# Side-chain changes in a minibinder against an HTH LytTR-type domain-containing protein

The target was an HTH LytTR-type domain-containing protein from Paenibacillus.

Target sequence: MDLMTEILGQRIYDGEIDGDQFDTFKLGEVFFVDIFQPKKNYHIPRFHTTKGLFTFITTLEACKQIFLPLGFVALDVNNLVNVEHIREVTKTFYAITAHFEGGYTANVAKGKLPLVEHLLKKG

Starting binder sequence: QKSFEEEFSELVEKAIKNNDPKDFIEVLVFQQKSSSKEKQKEFKKVLKKSASKFSKALEEKSNQ

The two are predicted to dock like this:
Amino acid sequence: MDLMTEILGQRIYDGEIDGDQFDTFKLGEVFFVDIFQPKKNYHIPRFHTTKGLFTFITTLEACKQIFLPLGFVALDVNNLVNVEHIREVTKTFYAITAHFEGGYTANVAKGKLPLVEHLLKKG
Amino acid sequence: QKSFEEEFSELVEKAIKNNDPKDFIEVLVFQQKSSSKEKQKEFKKVLKKSASKFSKALEEKSNQ
Repeated sequence: MDLMTEILGQRIYDGEIDGDQFDTFKLGEVFFVDIFQPKKNYHIPRFHTTKGLFTFITTLEACKQIFLPLGFVALDVNNLVNVEHIREVTKTFYAITAHFEGGYTANVAKGKLPLVEHLLKKG
Repeated sequence: QKSFEEEFSELVEKAIKNNDPKDFIEVLVFQQKSSSKEKQKEFKKVLKKSASKFSKALEEKSNQ
């Protein structure tokens, strides 16, 4: 598996799975993966990419085996982030947030800040 | 002789049943080796059919 490897993913639109809408995205186009719950008892991986939001039949653990060797890191309990795609990191009293193209955001656990501290927006 | 759809479906079902990262990676490898536009239609059919089982398996693991 490398950054040019493609996944045929199912689109997520407006917080829901868009039934028949599939497209391919490359591993290198993924900003981050998290887990989201579009309905009760339905937790799925969500790929945030340059082409939008997708899901695929996989787990976060399987994603770690694919993405960690490619330089992705876990910045919080339920995410896996390509730090090369982070535009900036902001910190408030309540949260540390990684910001991406297209307005996507990923949470950064307090203990993970050192991994992305060089991206922190300077006042 | 197994059809392409049957072979892919078996890989997806195995991955869901075992919930092992190696089996999910095998699903991706199979998709890469066989990805033509005609075969993408078969992939979509299997993925759509399997979504409910996969969601249920993820739910059971997430609660542990």

Nothing was tested at the bench, and all structures and effects on binding described here are computed predictions.

## Aromatic positions on helices 2 and 3

When the binder's Phe54 was changed to Tyr, predicted affinity for the target stayed about the same. In helix 3, the phenylalanine had rested on the target's Ile57 and Thr58, whereas the tyrosine lay against the target's Tyr42. One packing arrangement apparently compensated for the other, and the starting design remained the baseline.

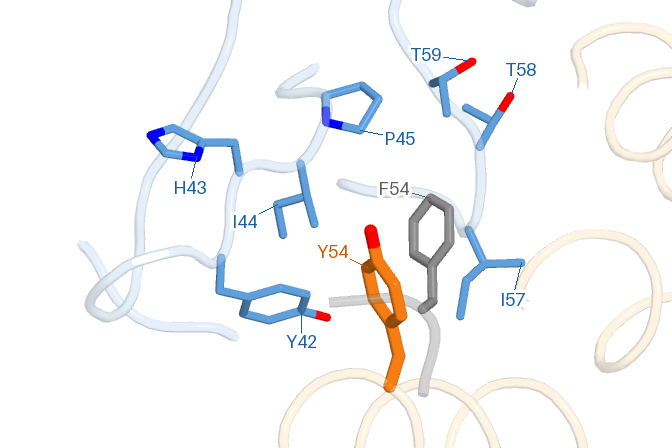
Phe54 to Tyr near the target's Tyr42, Ile57 and Thr58, with the old side chain in gray, the new one in orange and target residues in blue. Throughout, dashed lines are the polar contacts of just the one model drawn; a bond that most other predictions lack is treated as absent in the text.

The next variant changed Phe30 to Tyr in helix 2, and the computed verdict was a gain. Neither ring made a lasting contact with the target, and elsewhere the binder's Phe43 lost its packing on the target's Leu8. The contacts therefore did not explain the improvement. Tyr30 was carried into the baseline.

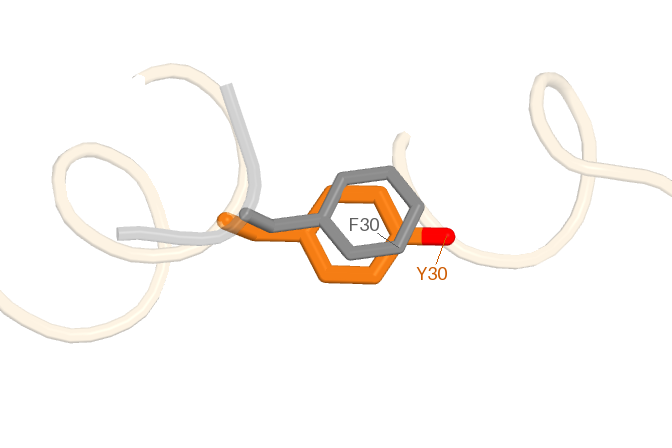
Phe30 to Tyr, with no target residue near enough to be drawn.

Following the change of Phe43 to Tyr in helix 3, the binder was predicted to hold the target less tightly. The tyrosine packed against the target's Leu8, which the phenylalanine had only grazed, but the binder's Phe54 came away from the target's Ile44. The local gain may have cost a better fit farther along the helix, and Phe43 was kept.

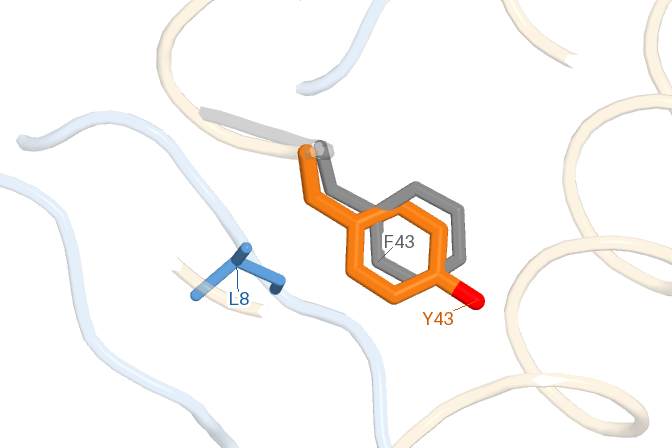
Phe43 to Tyr beside the target's Leu8.

## The target-facing sides of helices 2 and 3

When Val27 to Arg, Leu28 to Val, Leu58 to Val and Glu59 to Asn were introduced together, predicted affinity fell steeply. The variant could not be placed on the target with confidence. In the baseline, Val27 and Leu28 of helix 2 both met the target's Phe56, and Leu28 also reached its Met1 and Ile7. In helix 3, Leu58 lay on the target's Tyr42, while Glu59 brushed its Lys39 to Asn41. Putting a charge against a hydrophobic patch and shortening the leucines could each have been harmful, but their effects could not be separated. None of the changes was kept.

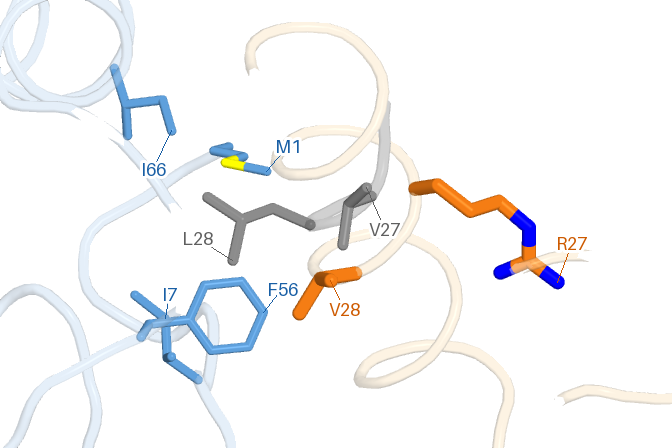
Leu28 to Val and Val27 to Arg near the target's Met1, Ile7, Phe56 and Ile66, with the variant laid onto the baseline's pose.

Glu59 to Phe, made alone, was assessed as a loss in predicted binding. The ring packed on the target's Asn41 and His43, and the binder's Ser55 gained a hydrogen bond to the backbone of that histidine. However, the binder's Ile16, Phe54 and Leu58 lost their packing on the target's Ile57, Ile44 and Tyr42, respectively. Accommodating a ring at this polar loop seemed to disturb more useful contacts, and Glu59 stayed.

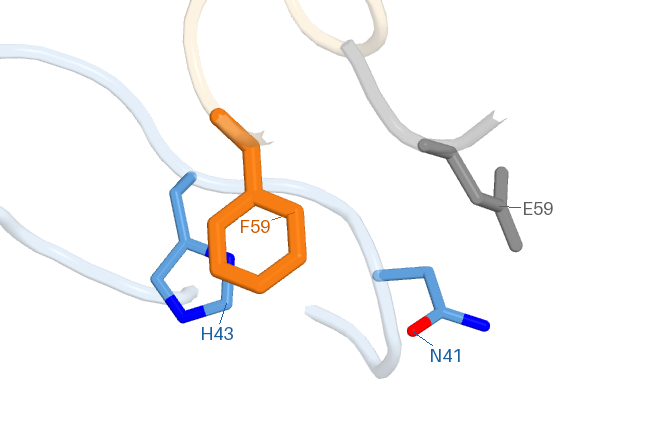
Glu59 to Phe beside the target's Asn41 and His43, with the old binder laid onto the new pose.

After Pro21 was changed to Phe in helix 2, the binder was expected to bind more weakly. The phenylalanine touched the same target residues as the proline, namely Glu61, Ala62 and Gln65. Meanwhile, the binder's Ile25 left the target's Ile66, and its Phe54 left the target's Ile44. The extra bulk found no new partner and may have pushed the binder out of place, so the change was dropped.

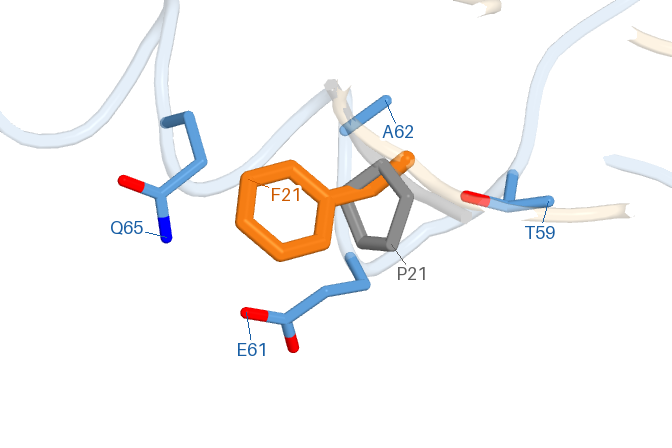
Pro21 to Phe near the target's Glu61, Ala62 and Gln65.

Changing Leu58 to Phe in helix 3 lowered predicted affinity. The leucine had packed on the target's Tyr42, whereas the ring reached its Ile35, His43, Ile44 and Thr59. The binder's Phe43 also regained contact with the target's Leu8. Broader contact thus did not make a better design, perhaps because it came at the expense of the packing on Tyr42. The baseline retained Leu58.

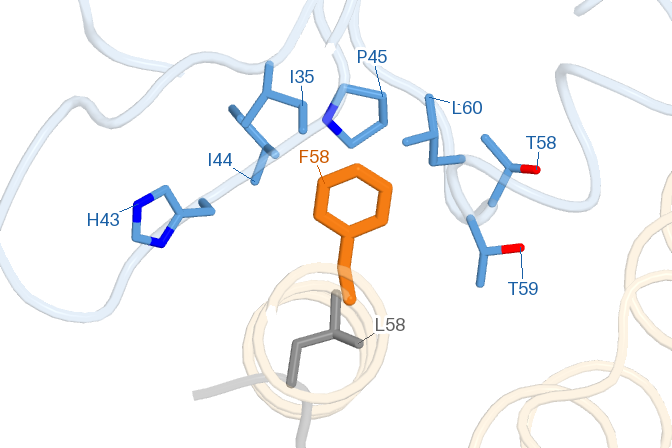
Leu58 to Phe among the target's Ile35, His43, Ile44 and Thr59, with the old binder laid onto the new pose.

For Ile25 to Phe in helix 2, the predicted result was a large loss. The ring still met the target's Ile66 but exchanged its Gln65 for Met1. Contacts also disappeared between the binder's Pro21, Phe54 and Ser62 and the target's Glu61, Ile44 and Asn41, respectively. Such scattered losses suggested that a rigid, wide side chain here shifted the whole binder, and the variant was set aside.

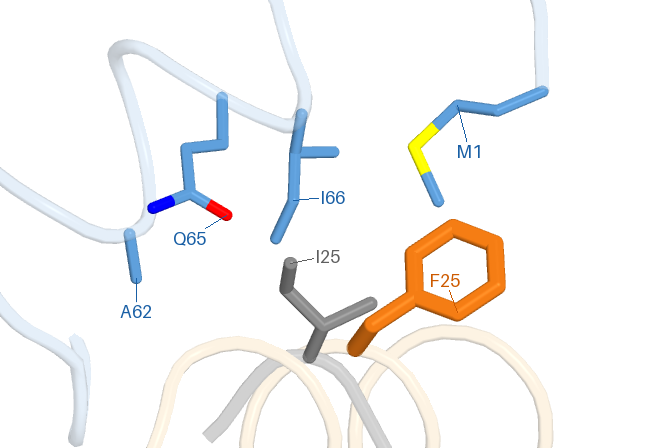
Ile25 to Phe near the target's Met1, Gln65 and Ile66.

## The target's Lys39, Phe56 and Ile57

Following the change of Ser55 to Glu in helix 3, the binder was predicted to bind more tightly. The serine had formed a hydrogen bond with the target's Lys39 and packed on its Tyr42. Glutamate preserved the tyrosine contact, lay along the lysine and formed a salt bridge with it. This pairing of opposite charges probably outweighed the loss of packing between the binder's Leu28 and the target's Phe56. Glu55 joined the baseline.

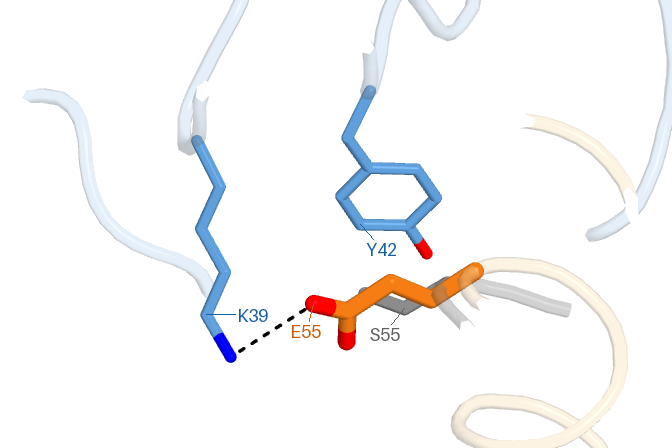
Ser55 to Glu beside the target's Lys39 and Tyr42.

When Val27 was changed to Pro, predicted affinity dropped sharply. The valine had packed on the target's Phe56, which the proline scarcely reached. The binder's Ile16 and Phe24 lost the target's Ile57, and its Pro21 lost the target's Ala62, although the binder's Phe8, Ile25 and Leu28 picked up the target's Ile57, Ala62 and Phe56, respectively. Proline cannot donate a backbone hydrogen bond, so it probably distorted helix 2 and rearranged its packing. Val27 was retained.

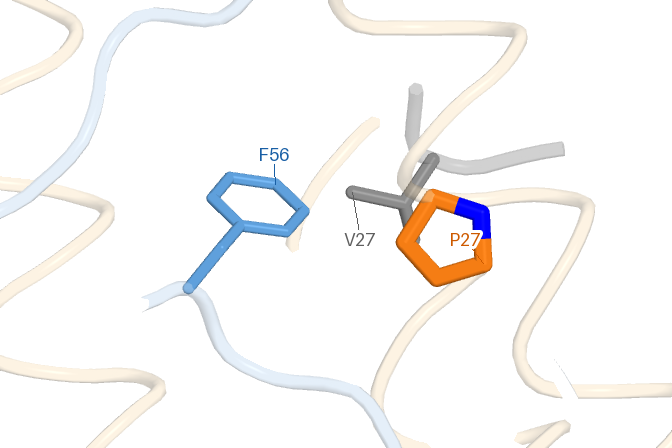
Val27 to Pro beside the target's Phe56.

The variant with Glu55 to Met returned a large computed loss. Methionine packed on the target's Ile17 and Tyr42 but gave up the salt bridge with its Lys39. The binder's Glu59 gained contact with the target's Tyr42, while its Phe54 lost the target's Ile44. Hydrophobic contact appeared to be a poor substitute for the charge pair, and the baseline kept Glu55.

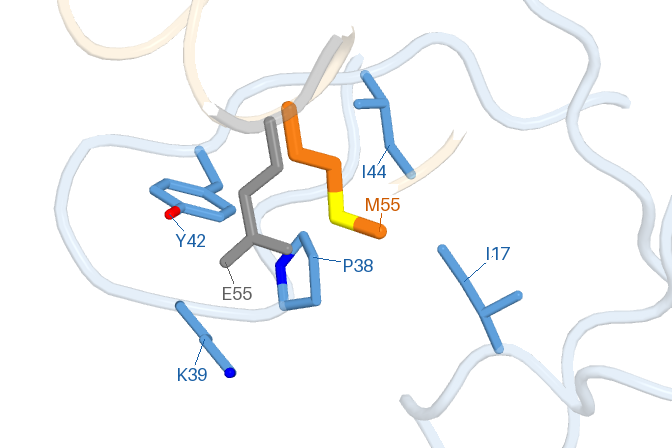
Glu55 to Met near the target's Ile17, Lys39 and Tyr42.

With Val12 changed to Leu in helix 1, the binder was expected to bind about as tightly as the baseline. Both side chains rested on the target's Ile57. The binder's Leu28 and Phe54 gained packing on the target's Phe56 and Tyr42, respectively, without evident benefit. Either aliphatic residue seemed adequate here, and Val12 stayed.

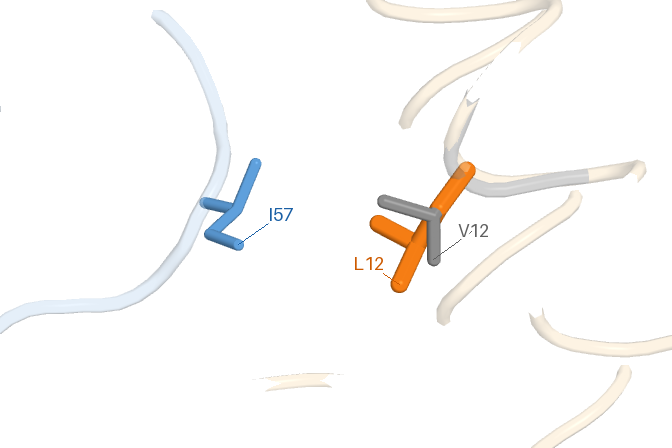
Val12 to Leu against the target's Ile57.

## The target's Ala62–Ile66 helix and the loop around Tyr42

When Ile25 to Lys was put into the binder, predicted affinity rose. The lysine kept the contact with the target's Ile66 but not with its Gln65. Along helix 2, the binder's Pro21 moved from the target's Glu61 to Gln65, Phe24 gained the target's Ala62, and Leu28 regained its Phe56. In exchange, the binder's Gln31 stopped packing on the target's Leu8, and Gln32 lost its hydrogen bond to the backbone of the target's Glu6. Unlike the phenylalanine tried earlier, a slender, flexible lysine may have covered Ile66 while letting the helix settle. Lys25 was adopted.

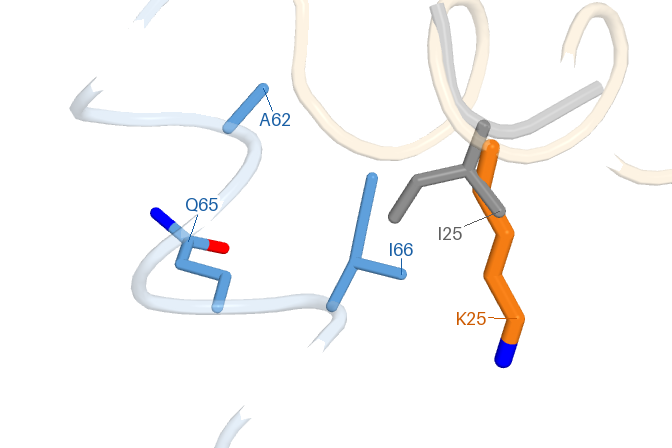
Ile25 to Lys near the target's Ala62, Gln65 and Ile66.

Ser62 to Glu, near the end of helix 3, was judged neutral for predicted binding. The serine had both packed on the target's Asn41 and formed a hydrogen bond with it, and the glutamate kept only the packing. That bond apparently contributed little, and the baseline was unchanged.

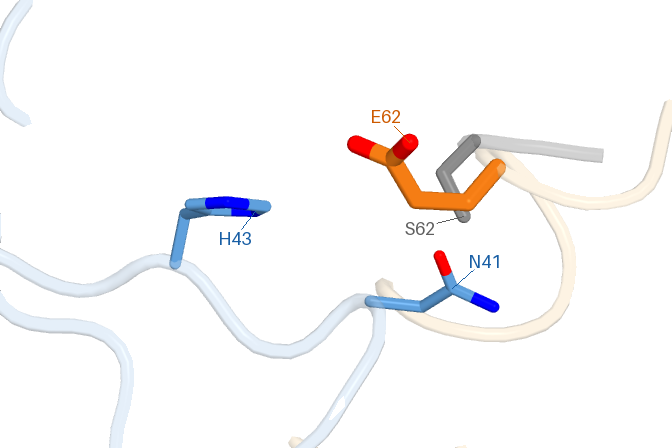
Ser62 to Glu beside the target's Asn41 and His43.

Following the change of Glu55 to Trp, the binder was predicted to bind far less tightly. The indole packed on the target's Tyr42, Ile44 and Pro45, but the salt bridge with its Lys39 vanished. The binder's Phe54 and Leu58 also lost the target's Ile44 and Tyr42, respectively, as though the large ring had displaced them. As with methionine, added hydrophobic surface did not seem to repay the missing charge, and Glu55 remained.

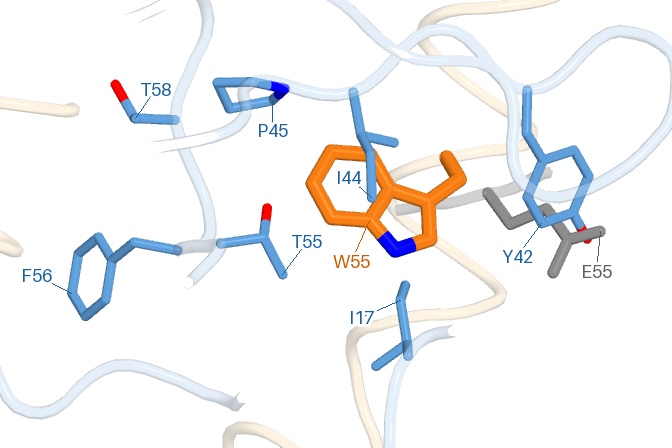
Glu55 to Trp among the target's Tyr42, Ile44 and Pro45.

When Glu7 to Gln, Leu28 to Ile, Glu55 to Ser and Ser62 to Leu were combined, predicted affinity fell a long way. Position 7, in helix 1, had no stable target contact in either form. Ile28 kept the target's Phe56 and Phe67 and gained its Met1, but lost its Ile7 and Ile66. Ser55 retained only the target's Tyr42, and Leu62 no longer held its Asn41. The binder's Phe54 and Leu58 again lost the target's Ile44 and Tyr42. Removal of the salt bridge plausibly contributed, given the earlier variants at position 55, but no single change could be blamed. All were discarded.

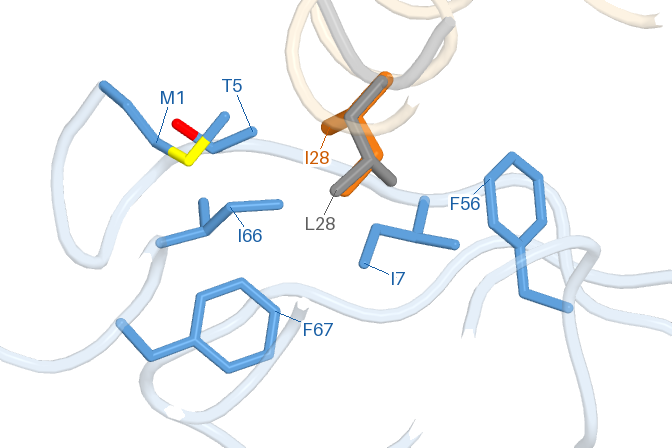
Leu28 to Ile near the target's Met1, Ile7, Phe56, Ile66 and Phe67.

The variant combining Pro21 to Ala, Phe24 to Tyr, Ala51 to Arg and Ser62 to Glu was assessed as a predicted gain. In helix 2, Ala21 kept the target's Ala62 and Gln65, and Tyr24 kept its Ile57, Thr58, Thr59 and Ala62. In helix 3, Ala51 had hardly reached the target's Tyr42 and Ile57, whereas Arg51 formed hydrogen bonds with its Gln10 and Tyr42 and packed on its Ile17 and Ile57. Glu62 now lay along the target's Asn41 to His43, forming hydrogen bonds with the backbone of Tyr42 and His43 and with the histidine side chain.

Elsewhere, the binder's Gln31 and Gln32 recovered their lost contacts with the target's Leu8 and Glu6, and Phe54 gained the target's Tyr42. The binder's Val12 and Leu47 left the target's Ile57, and Leu28 left its Ile66. Arginine's long stem and polar tip appeared well suited to its mixed surroundings, but the credit could not be apportioned. Glu62 had been neutral alone, so its new bonds probably depended on the accompanying changes. The whole set was carried forward.

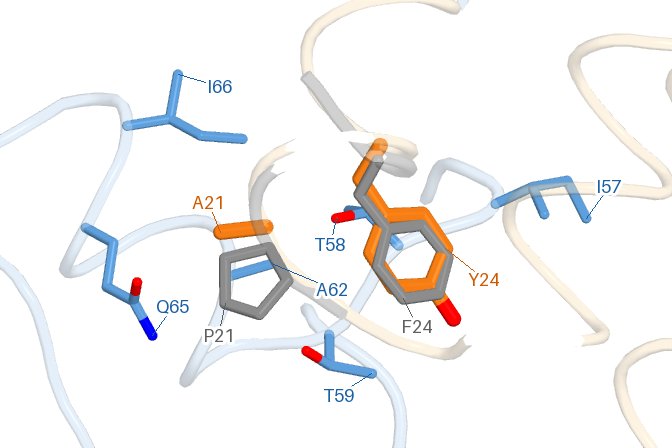
Phe24 to Tyr and Pro21 to Ala near the target's Ile57, Thr58, Thr59, Ala62 and Gln65.

## The interface as a whole

This last variant was the best design overall, with a confidently modelled interface and far better predicted binding than the start. It carried Ala21, Tyr24, Lys25, Tyr30, Arg51, Glu55 and Glu62.

Final binder sequence: QKSFEEEFSELVEKAIKNNDAKDYKEVLVYQQKSSSKEKQKEFKKVLKKSRSKFEKALEEKENQ

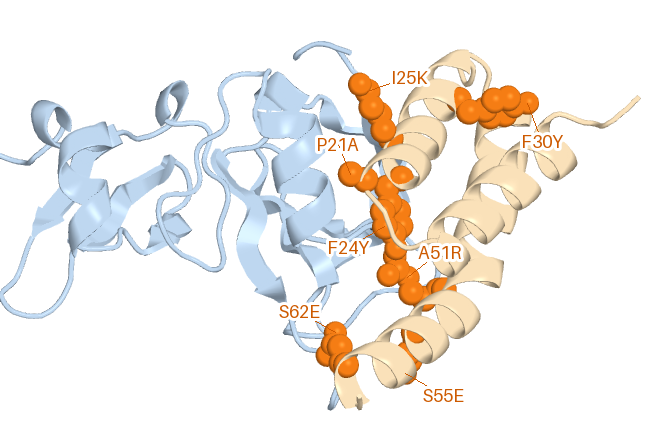
The whole final complex, with the target in pale blue, the binder in pale orange and side chains that differ from the start as orange spheres.

The predictions favored a hydrophobic center over the target's Phe56 and Ile57, supplied by the binder's Ile16, Val27, Leu28 and Leu47 and by aromatic rings at positions 24 and 54. Beside it, the binder's Gln31 and Gln32 bonded to the target's backbone at Leu8 and Glu6, and its Lys48 paired with the target's Asp20, although these positions were never varied. Against the target's Ala62 to Ile66 helix, the favored binder had a compact residue at position 21 and a flexible lysine at 25. Tyr30 was also preferred, for reasons the contacts did not reveal.

Along the target's Lys39 to His43 loop, the predictions favored mostly polar partners. The clearest was the binder's Glu55, paired with the target's Lys39, and Glu59 shared that lysine in the final model. The binder's Leu58 covered the target's Tyr42, while Arg51 and Glu62 added hydrogen bonds whose value was supported only in combination.

The predictions disfavored phenylalanine at binder positions 21, 25, 58 and 59, tyrosine at 43, proline at 27 and hydrophobic replacements for Glu55. Larger side chains often made new contacts while their neighbors lost established ones, most often that between the binder's Phe54 and the target's Ile44. On the whole, the models rewarded matching charges and preserved packing over added bulk.